Q: What surface does this minibinder cover? The target is a TetR family transcriptional regulator from Streptomyces, possibly a single domain of it, and the binder has 88 residues.

Target: MNQNDLDNIAHRIGSAAMEFAPGHRPTAAQVADAASILHGMLQTAEPYGVTFADFDGVAHFARLAIQLVQSRDASR

Starting design: MPPRLRMVGRLLYDPRTGRYVMLLLTRRGRILMFNIEFPPGASSRAPYTITIELPQGRARERSLADVAREVEAEGYVLLDEEEEEVPQ

Folding the sequences together gives this model.
């Protein structure tokens, strides 16, 4: 686990969260969960030779991770 | 005029199983399919269940849109349809 990667992920998720409209903005808990999901994806992809650098368009992935967590919470 | 950001991923959801699929296009042109599931009532710090699959293809590499359509045909719905690419 690389601390710089974790910090970069958290920064990207936070930045993506600020781009949501106020009525659609994720909660702080959802931001944390989205960061965990991106981190998990990086870890899962590592044995396949995929690295953080292969996540070109990280802002787009950050937004998708937020949408995923929001969908999870809306479906409870 | 500067080019728009390229669509590099899709997010899909299966309401019958509660599973998610995220499709990601890597810099090298590979499509990764992540299956993501949230176990109900997880009591430990167990991570989300995430697995990777590569789309199959014999004659030609499949596009992101092609793979997304195949996943939709299995009953998933797009969650990111609001992020359509703008025509150039």
């Amino acid at each position: 686990m690389n601390q710089n990667d974790l910090d970069n992920i958290a920064h990207r998720i936070g930045s993506a969260a600020m781009e949501f409209a106020p009525g659609h903005r994720p909660t702080a808990a959802q931001v944390a969960d989205a960061a965990s999901i991106l981190h998990g994806m990086l870890q899962t992809a590592e044995p396949y030779g995929v690295t953080f650098a292969d996540f070109d368009g990280v802002a787009h992935f950050a937004r998708l991770a937020i949408q995923l967590v929001q969908s999870r919470d809306a479906s409870r | 005029m500067p080019p728009r950001l390229r669509m590099v991923g899709r997010l899909l959801y299966d309401p019958r199983t509660g599973r998610y699929v995220m499709l990601l296009l890597t810099r090298r042109g590979r499509i990764l399919m992540f299956n993501i599931e949230f176990p109900p009532g997880a009591s430990s710090r167990a991570p989300y269940t995430i697995t990777i699959e590569l789309p199959q293809g014999r004659a030609r590499e499949r596009s992101l849109a092609d793979v997304a359509r195949e996943v939709e045909a299995e009953g998933y719905v797009l969650l990111d349809e609001e992020e359509e690419e703008v025509p150039q």

A: It covers a mostly helical surface, where the target's hydrophobic I37, M41, F55, F61, L64 and L68 are joined by more polar residues such as Y48, H60, Q67 and S71. The binder lays its strands across them, with some contacts from its loops. Every structure and outcome here is a prediction, and none rests on a binding measurement.

Q: How does the replacement L32F compare with the start?

A: The two designs tie in silico. On binder strand 3, L32 rests against the target's V50, and the larger phenylalanine also reaches the target's Y48. There seems to be room for a ring but little reward for one, so the start remains the running best.

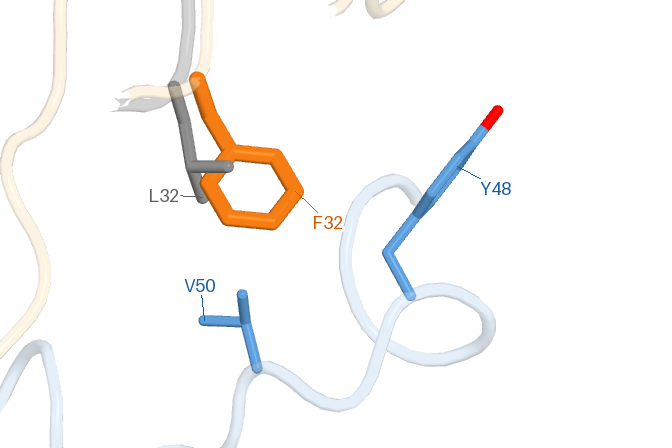
L32F beside target Y48 and V50, with the old side chain in gray, the new one in orange and target residues in blue. The close-ups each come from a single predicted structure, whose polar contacts are dashed; the text goes by what most predictions agree on, which may be fewer bonds.

Q: What about E81A?

A: It is expected to make no real difference. Neither glutamate nor alanine at this strand 5 position keeps a steady contact with the target, which may be why losing the charge goes unnoticed. E81 stays.

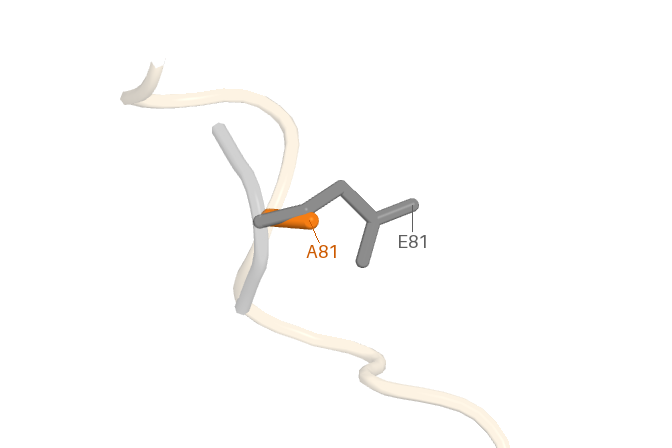
E81A, with no target residue near enough to be drawn.

Q: What does L54F do?

A: This design outperforms the start in silico and becomes the running best. L54, in a binder loop, has no lasting contact with the target, whereas phenylalanine lies against the target's Y48. Elsewhere, binder T26 and L32 gain contact with target F55, and binder R27 hydrogen-bonds to that residue's backbone. The pairing of aromatic rings plausibly helps seat this side of the binder.

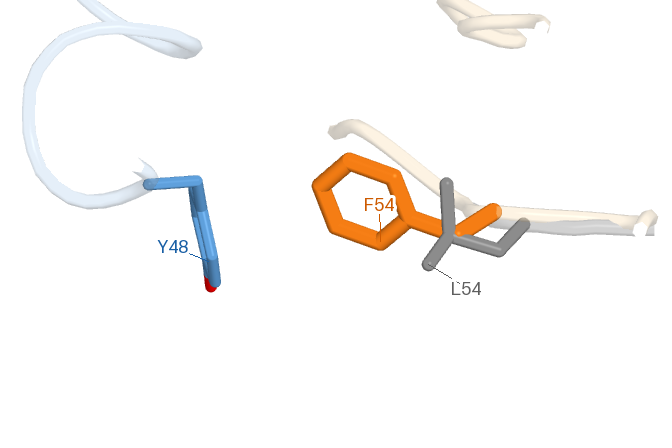
L54F beside target Y48.

Q: With F54 in place, how does R10A fare?

A: It is expected to help, and the running best now carries R10A/L54F. Arginine and alanine alike only graze the target's L64 from strand 1, so the local contacts don't explain it. Binder D80, however, gains a salt bridge to target R63 and both touches and hydrogen-bonds to target Q67. Meanwhile binder V8 loses its packing against target H60 and F61, and binder R27 its bond to target F55. Perhaps removing a long, positive side chain lets strand 5 settle near the target's positive R63.

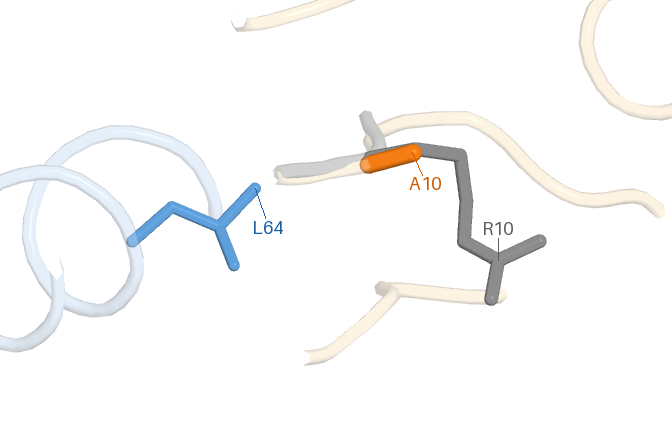
R10A beside target L64.

Q: And E81A on this new background?

A: Again it comes out level. Binder E81 now hydrogen-bonds to the target's R63, but through its backbone, and alanine makes the same bond. The side chain appears dispensable, and the replacement is not kept.

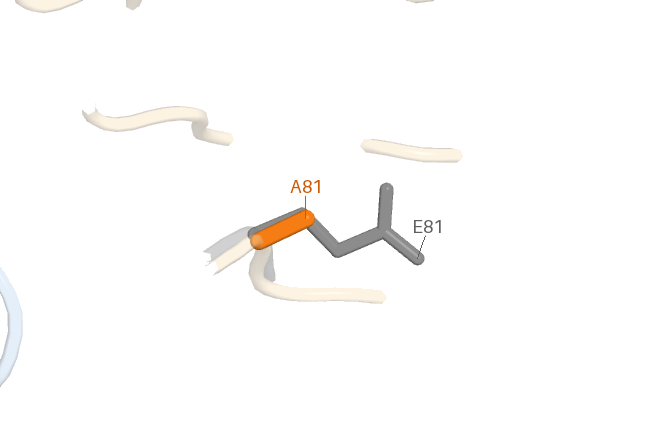
E81A, with no target residue within drawing distance.

Q: What happens with V77I/E82V?

A: The pair matches the running best in silico and is set aside. Both sit on strand 5, where position 77 has no steady target contact with either side chain. Binder E82 hydrogen-bonds to target H60 and forms a salt bridge with target R63. Valine gives these up but still leans on target H60 and L64, and binder D80 gains contact with L64 too. Nonpolar contact may offset the lost polar bonds, though this design cannot separate the two replacements.

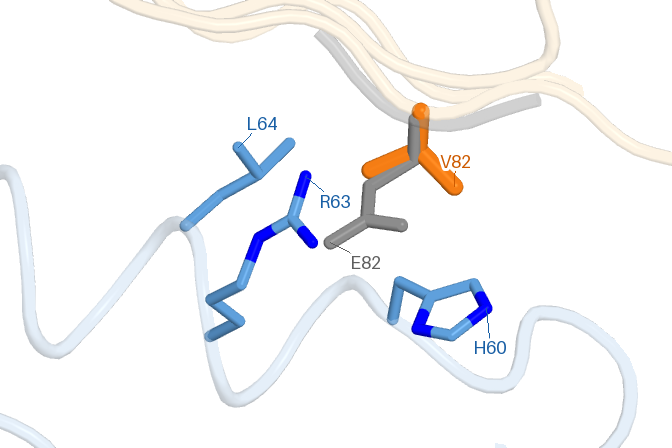
E82V with target H60, R63 and L64.

Q: How about L11Y/E82T?

A: It is expected neither to help nor to hurt. On strand 1, tyrosine keeps leucine's contacts with target Q67 and L68 and adds L64. Threonine at 82 stays against target H60 and L64 without glutamate's polar bonds. Binder Y20 and M22 gain packing against target R72 and L68 respectively, while binder R27, I36 and D80 each lose some contact. It looks like an even trade, and neither replacement is carried forward.

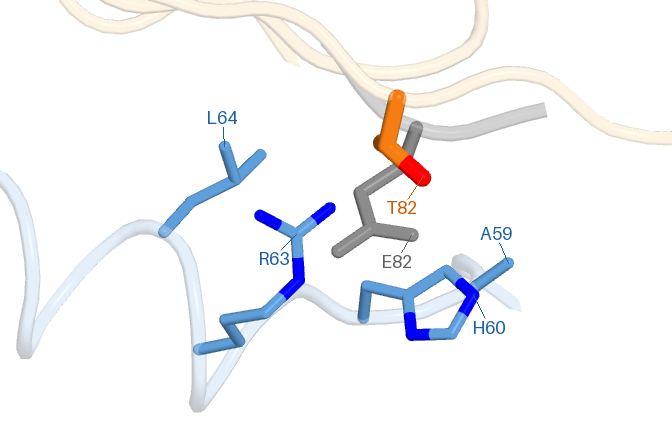
E82T with target A59, H60, R63 and L64.

Q: What comes of Y13R?

A: The design is on a par with the running best. Y13, on strand 1, only brushes the target's S75, while arginine hydrogen-bonds to it. Such a bond probably competes with water and earns little. The running best keeps its tyrosine.

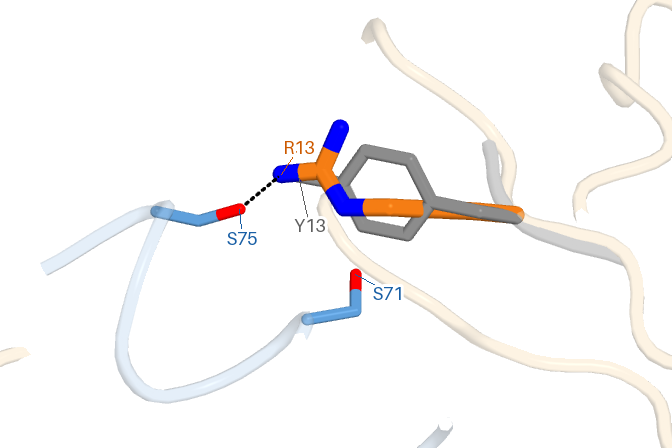
Y13R near target S71 and S75.

Q: And L24A?

A: No appreciable change is predicted. L24 on strand 2 meets the target's F55 and F61, and alanine still touches both. Binder V8 regains target H60, while binder I36 loses target L68. Trimming a leucine at a hydrophobic patch often costs something, but here the surfaces may adjust around the smaller residue. L24 is retained.

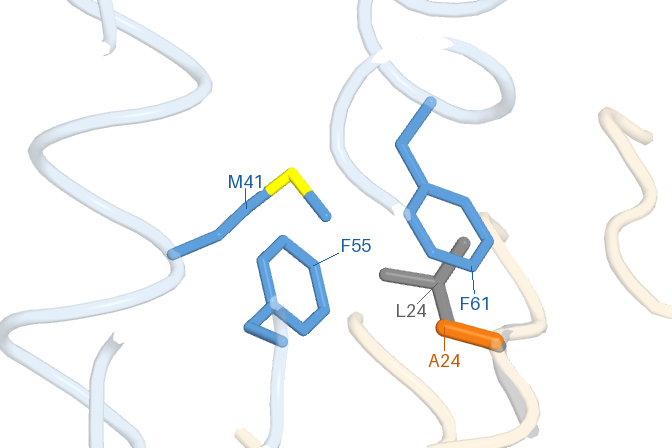
L24A with target M41, F55 and F61.

Q: What does the charge reversal R69E do?

A: It is neutral in silico and is not adopted. The position lies on binder helix 1, and neither residue holds a contact with the target. Binder E82 gains packing against target R63 and binder R27 loses a backbone hydrogen bond with target D54, with no evident net effect.

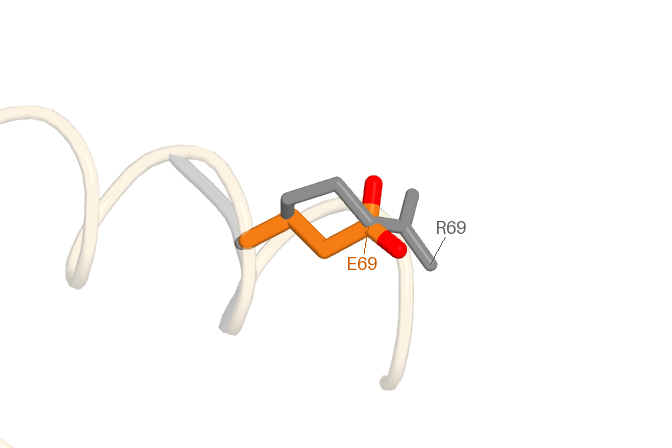
R69E, with no target residue close enough to show.

Q: How does Y13S compare?

A: It draws level with the running best, which stays as it is. Serine loses tyrosine's faint touch on the target's S75, suggesting that the ring contributes little there.

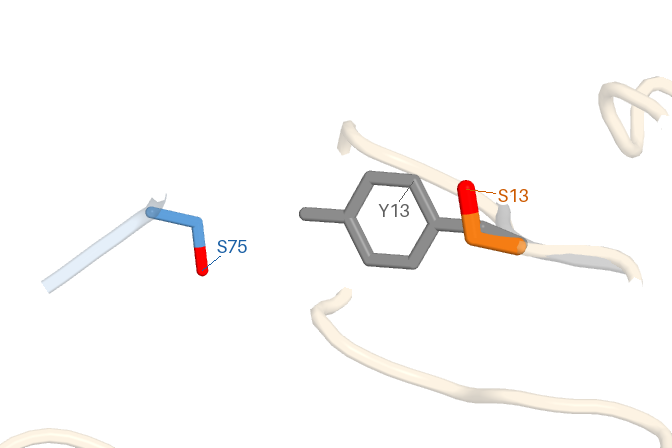
Y13S near target S75.

Q: What about R45Y?

A: The prediction is essentially unchanged. R45, in a binder loop, just skims the target's D33, and tyrosine finds no steady partner. Arginine suits an acidic neighbor, but in this design the contact seems too slight to be missed. R45 remains.

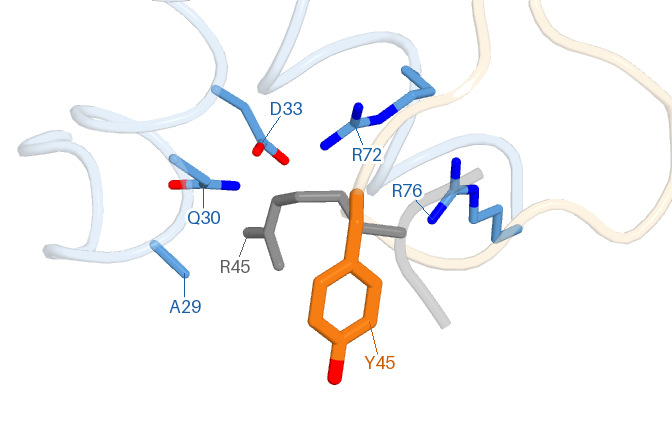
R45Y with target A29, Q30, D33, R72 and R76.

Q: And E83S?

A: This design ties in silico and is left behind. On strand 5, glutamate makes only glancing contact with the target's H60, and serine makes none that lasts. Binder R28 picks up a hydrogen bond to the backbone of target G49, without apparent benefit.

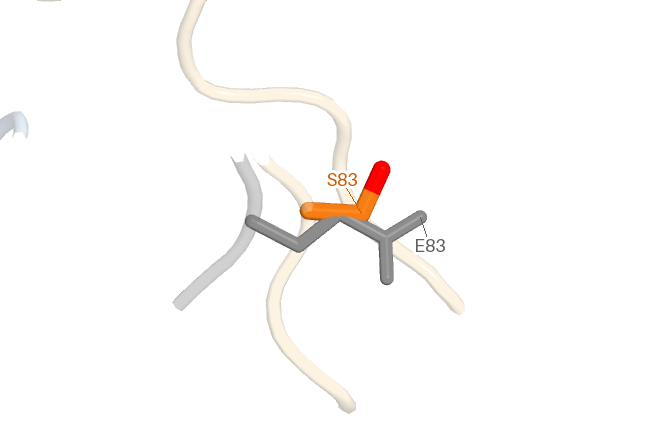
E83S, with no target residue near enough to appear.

Q: What is the effect of F34Y?

A: Neither help nor harm is expected. F34 on strand 3 sits against the target's M41 and A45. Tyrosine hydrogen-bonds to the backbone of M41 and touches target M41, T44 and F55, and binder M22 gains target L68. However, binder D80 and E81 lose their bonds to target R63. Gains in one region may cancel losses in another, and F34 stays.

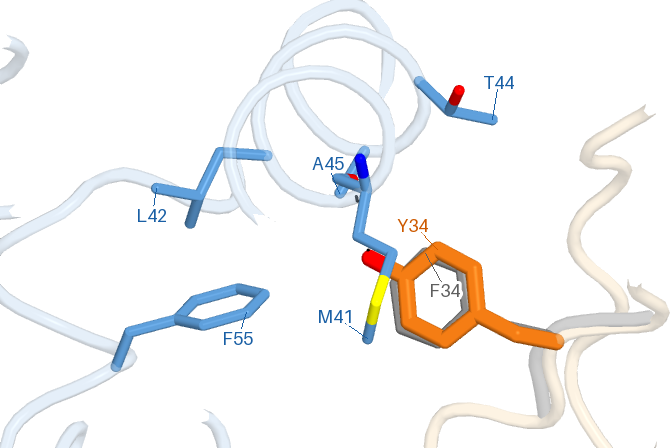
F34Y among target M41, L42, T44, A45 and F55.

Q: How does Y13R/Y48P do?

A: It outperforms the running best in silico, and both replacements are carried forward. The binder's Y48, in a loop, touches target I37 and hydrogen-bonds to target S36 and the backbones of S36 and I37. Proline keeps only the contact with I37. Binder R13 lightly brushes target S71 and S75, and binder M22 gains target L68. Since Y13R alone is neutral on the same background, the gain probably comes from proline or from the combination. Proline restricts the backbone and may steady the loop in a suitable shape.

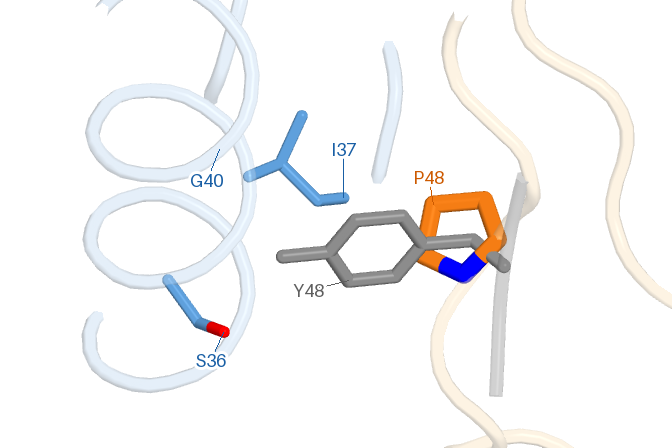
Y48P beside target S36, I37 and G40.

Q: What does E82V do by itself on that design?

A: It performs about equally in silico. Valine keeps the contacts with target H60 and L64 but loses both packing and the salt bridge with target R63. That charge pair therefore seems optional, in line with the earlier valine and threonine designs. E82 is kept.

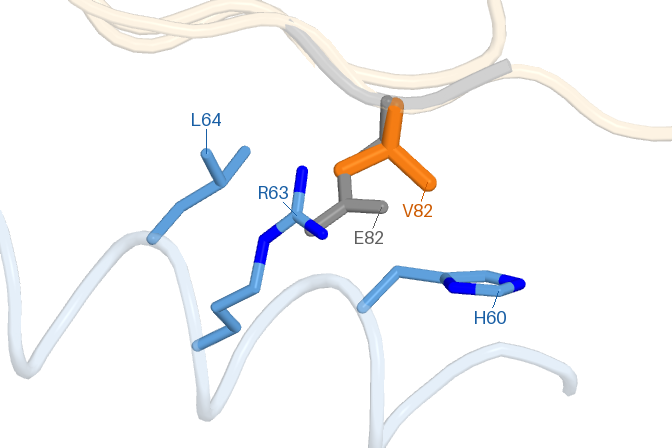
E82V beside target H60, R63 and L64.

Q: And F54Y?

A: It is expected to leave things much as they are, so F54 stays. Phenylalanine lies against the target's Y48, while tyrosine has no steady target contact. That tempers the earlier reading of L54F: the contact with target Y48 may not be the whole reason, and an aromatic ring may also help by shaping the binder's own loop.

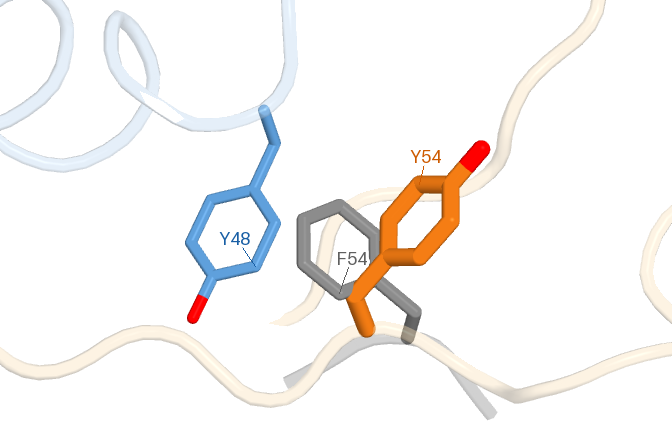
F54Y near target Y48.

Q: Which design is the best overall?

A: The one carrying R10A/Y13R/Y48P/L54F, which outperforms the start in silico by a wide margin and has a confidently predicted interface.

Final design: MPPRLRMVGALLRDPRTGRYVMLLLTRRGRILMFNIEFPPGASSRAPPTITIEFPQGRARERSLADVAREVEAEGYVLLDEEEEEVPQ

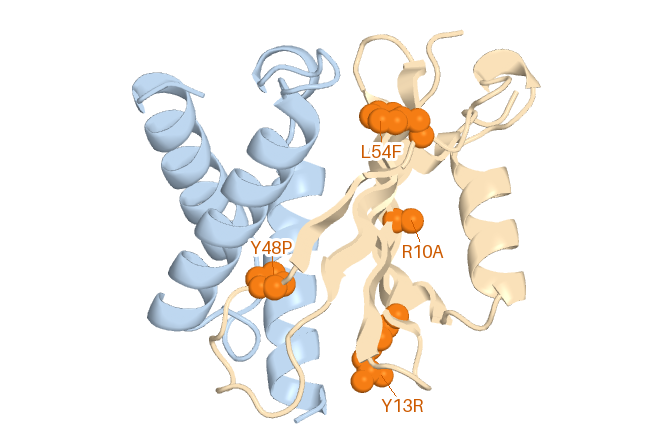
The whole final complex, with the target in pale blue, the binder in pale orange and the side chains that differ from the start as orange spheres.

Q: So what does this target want from a binder?

A: The predictions favor a broad hydrophobic face with polar partners around it. Binder L11, M22, I36 and F38 gather around target L68, binder L24 and L32 cover target F55, and binder F34, I50 and I52 lie along the target helix bearing M41, T44 and A45. Among the polar contacts, binder Y20 hydrogen-bonds to target S71 and R72, binder R28 and R45 pair with target D54 and D33 respectively, and binder D80 and E82 pair with target R63. Many of these positions are never varied, so their roles are inferred from contacts alone.

On the binder, the favored choices are a small residue at 10, an aromatic ring at 54, and proline at 48 alongside arginine at 13. No replacement here clearly underperforms in silico, so the main things to avoid are the starting choices: arginine at 10, leucine at 54, and the tyrosines at 13 and 48 together. An extra contact alone is a poor guide, since a larger ring at 32 or a new hydrogen bond from 13 or 34 leaves predicted binding about where it was.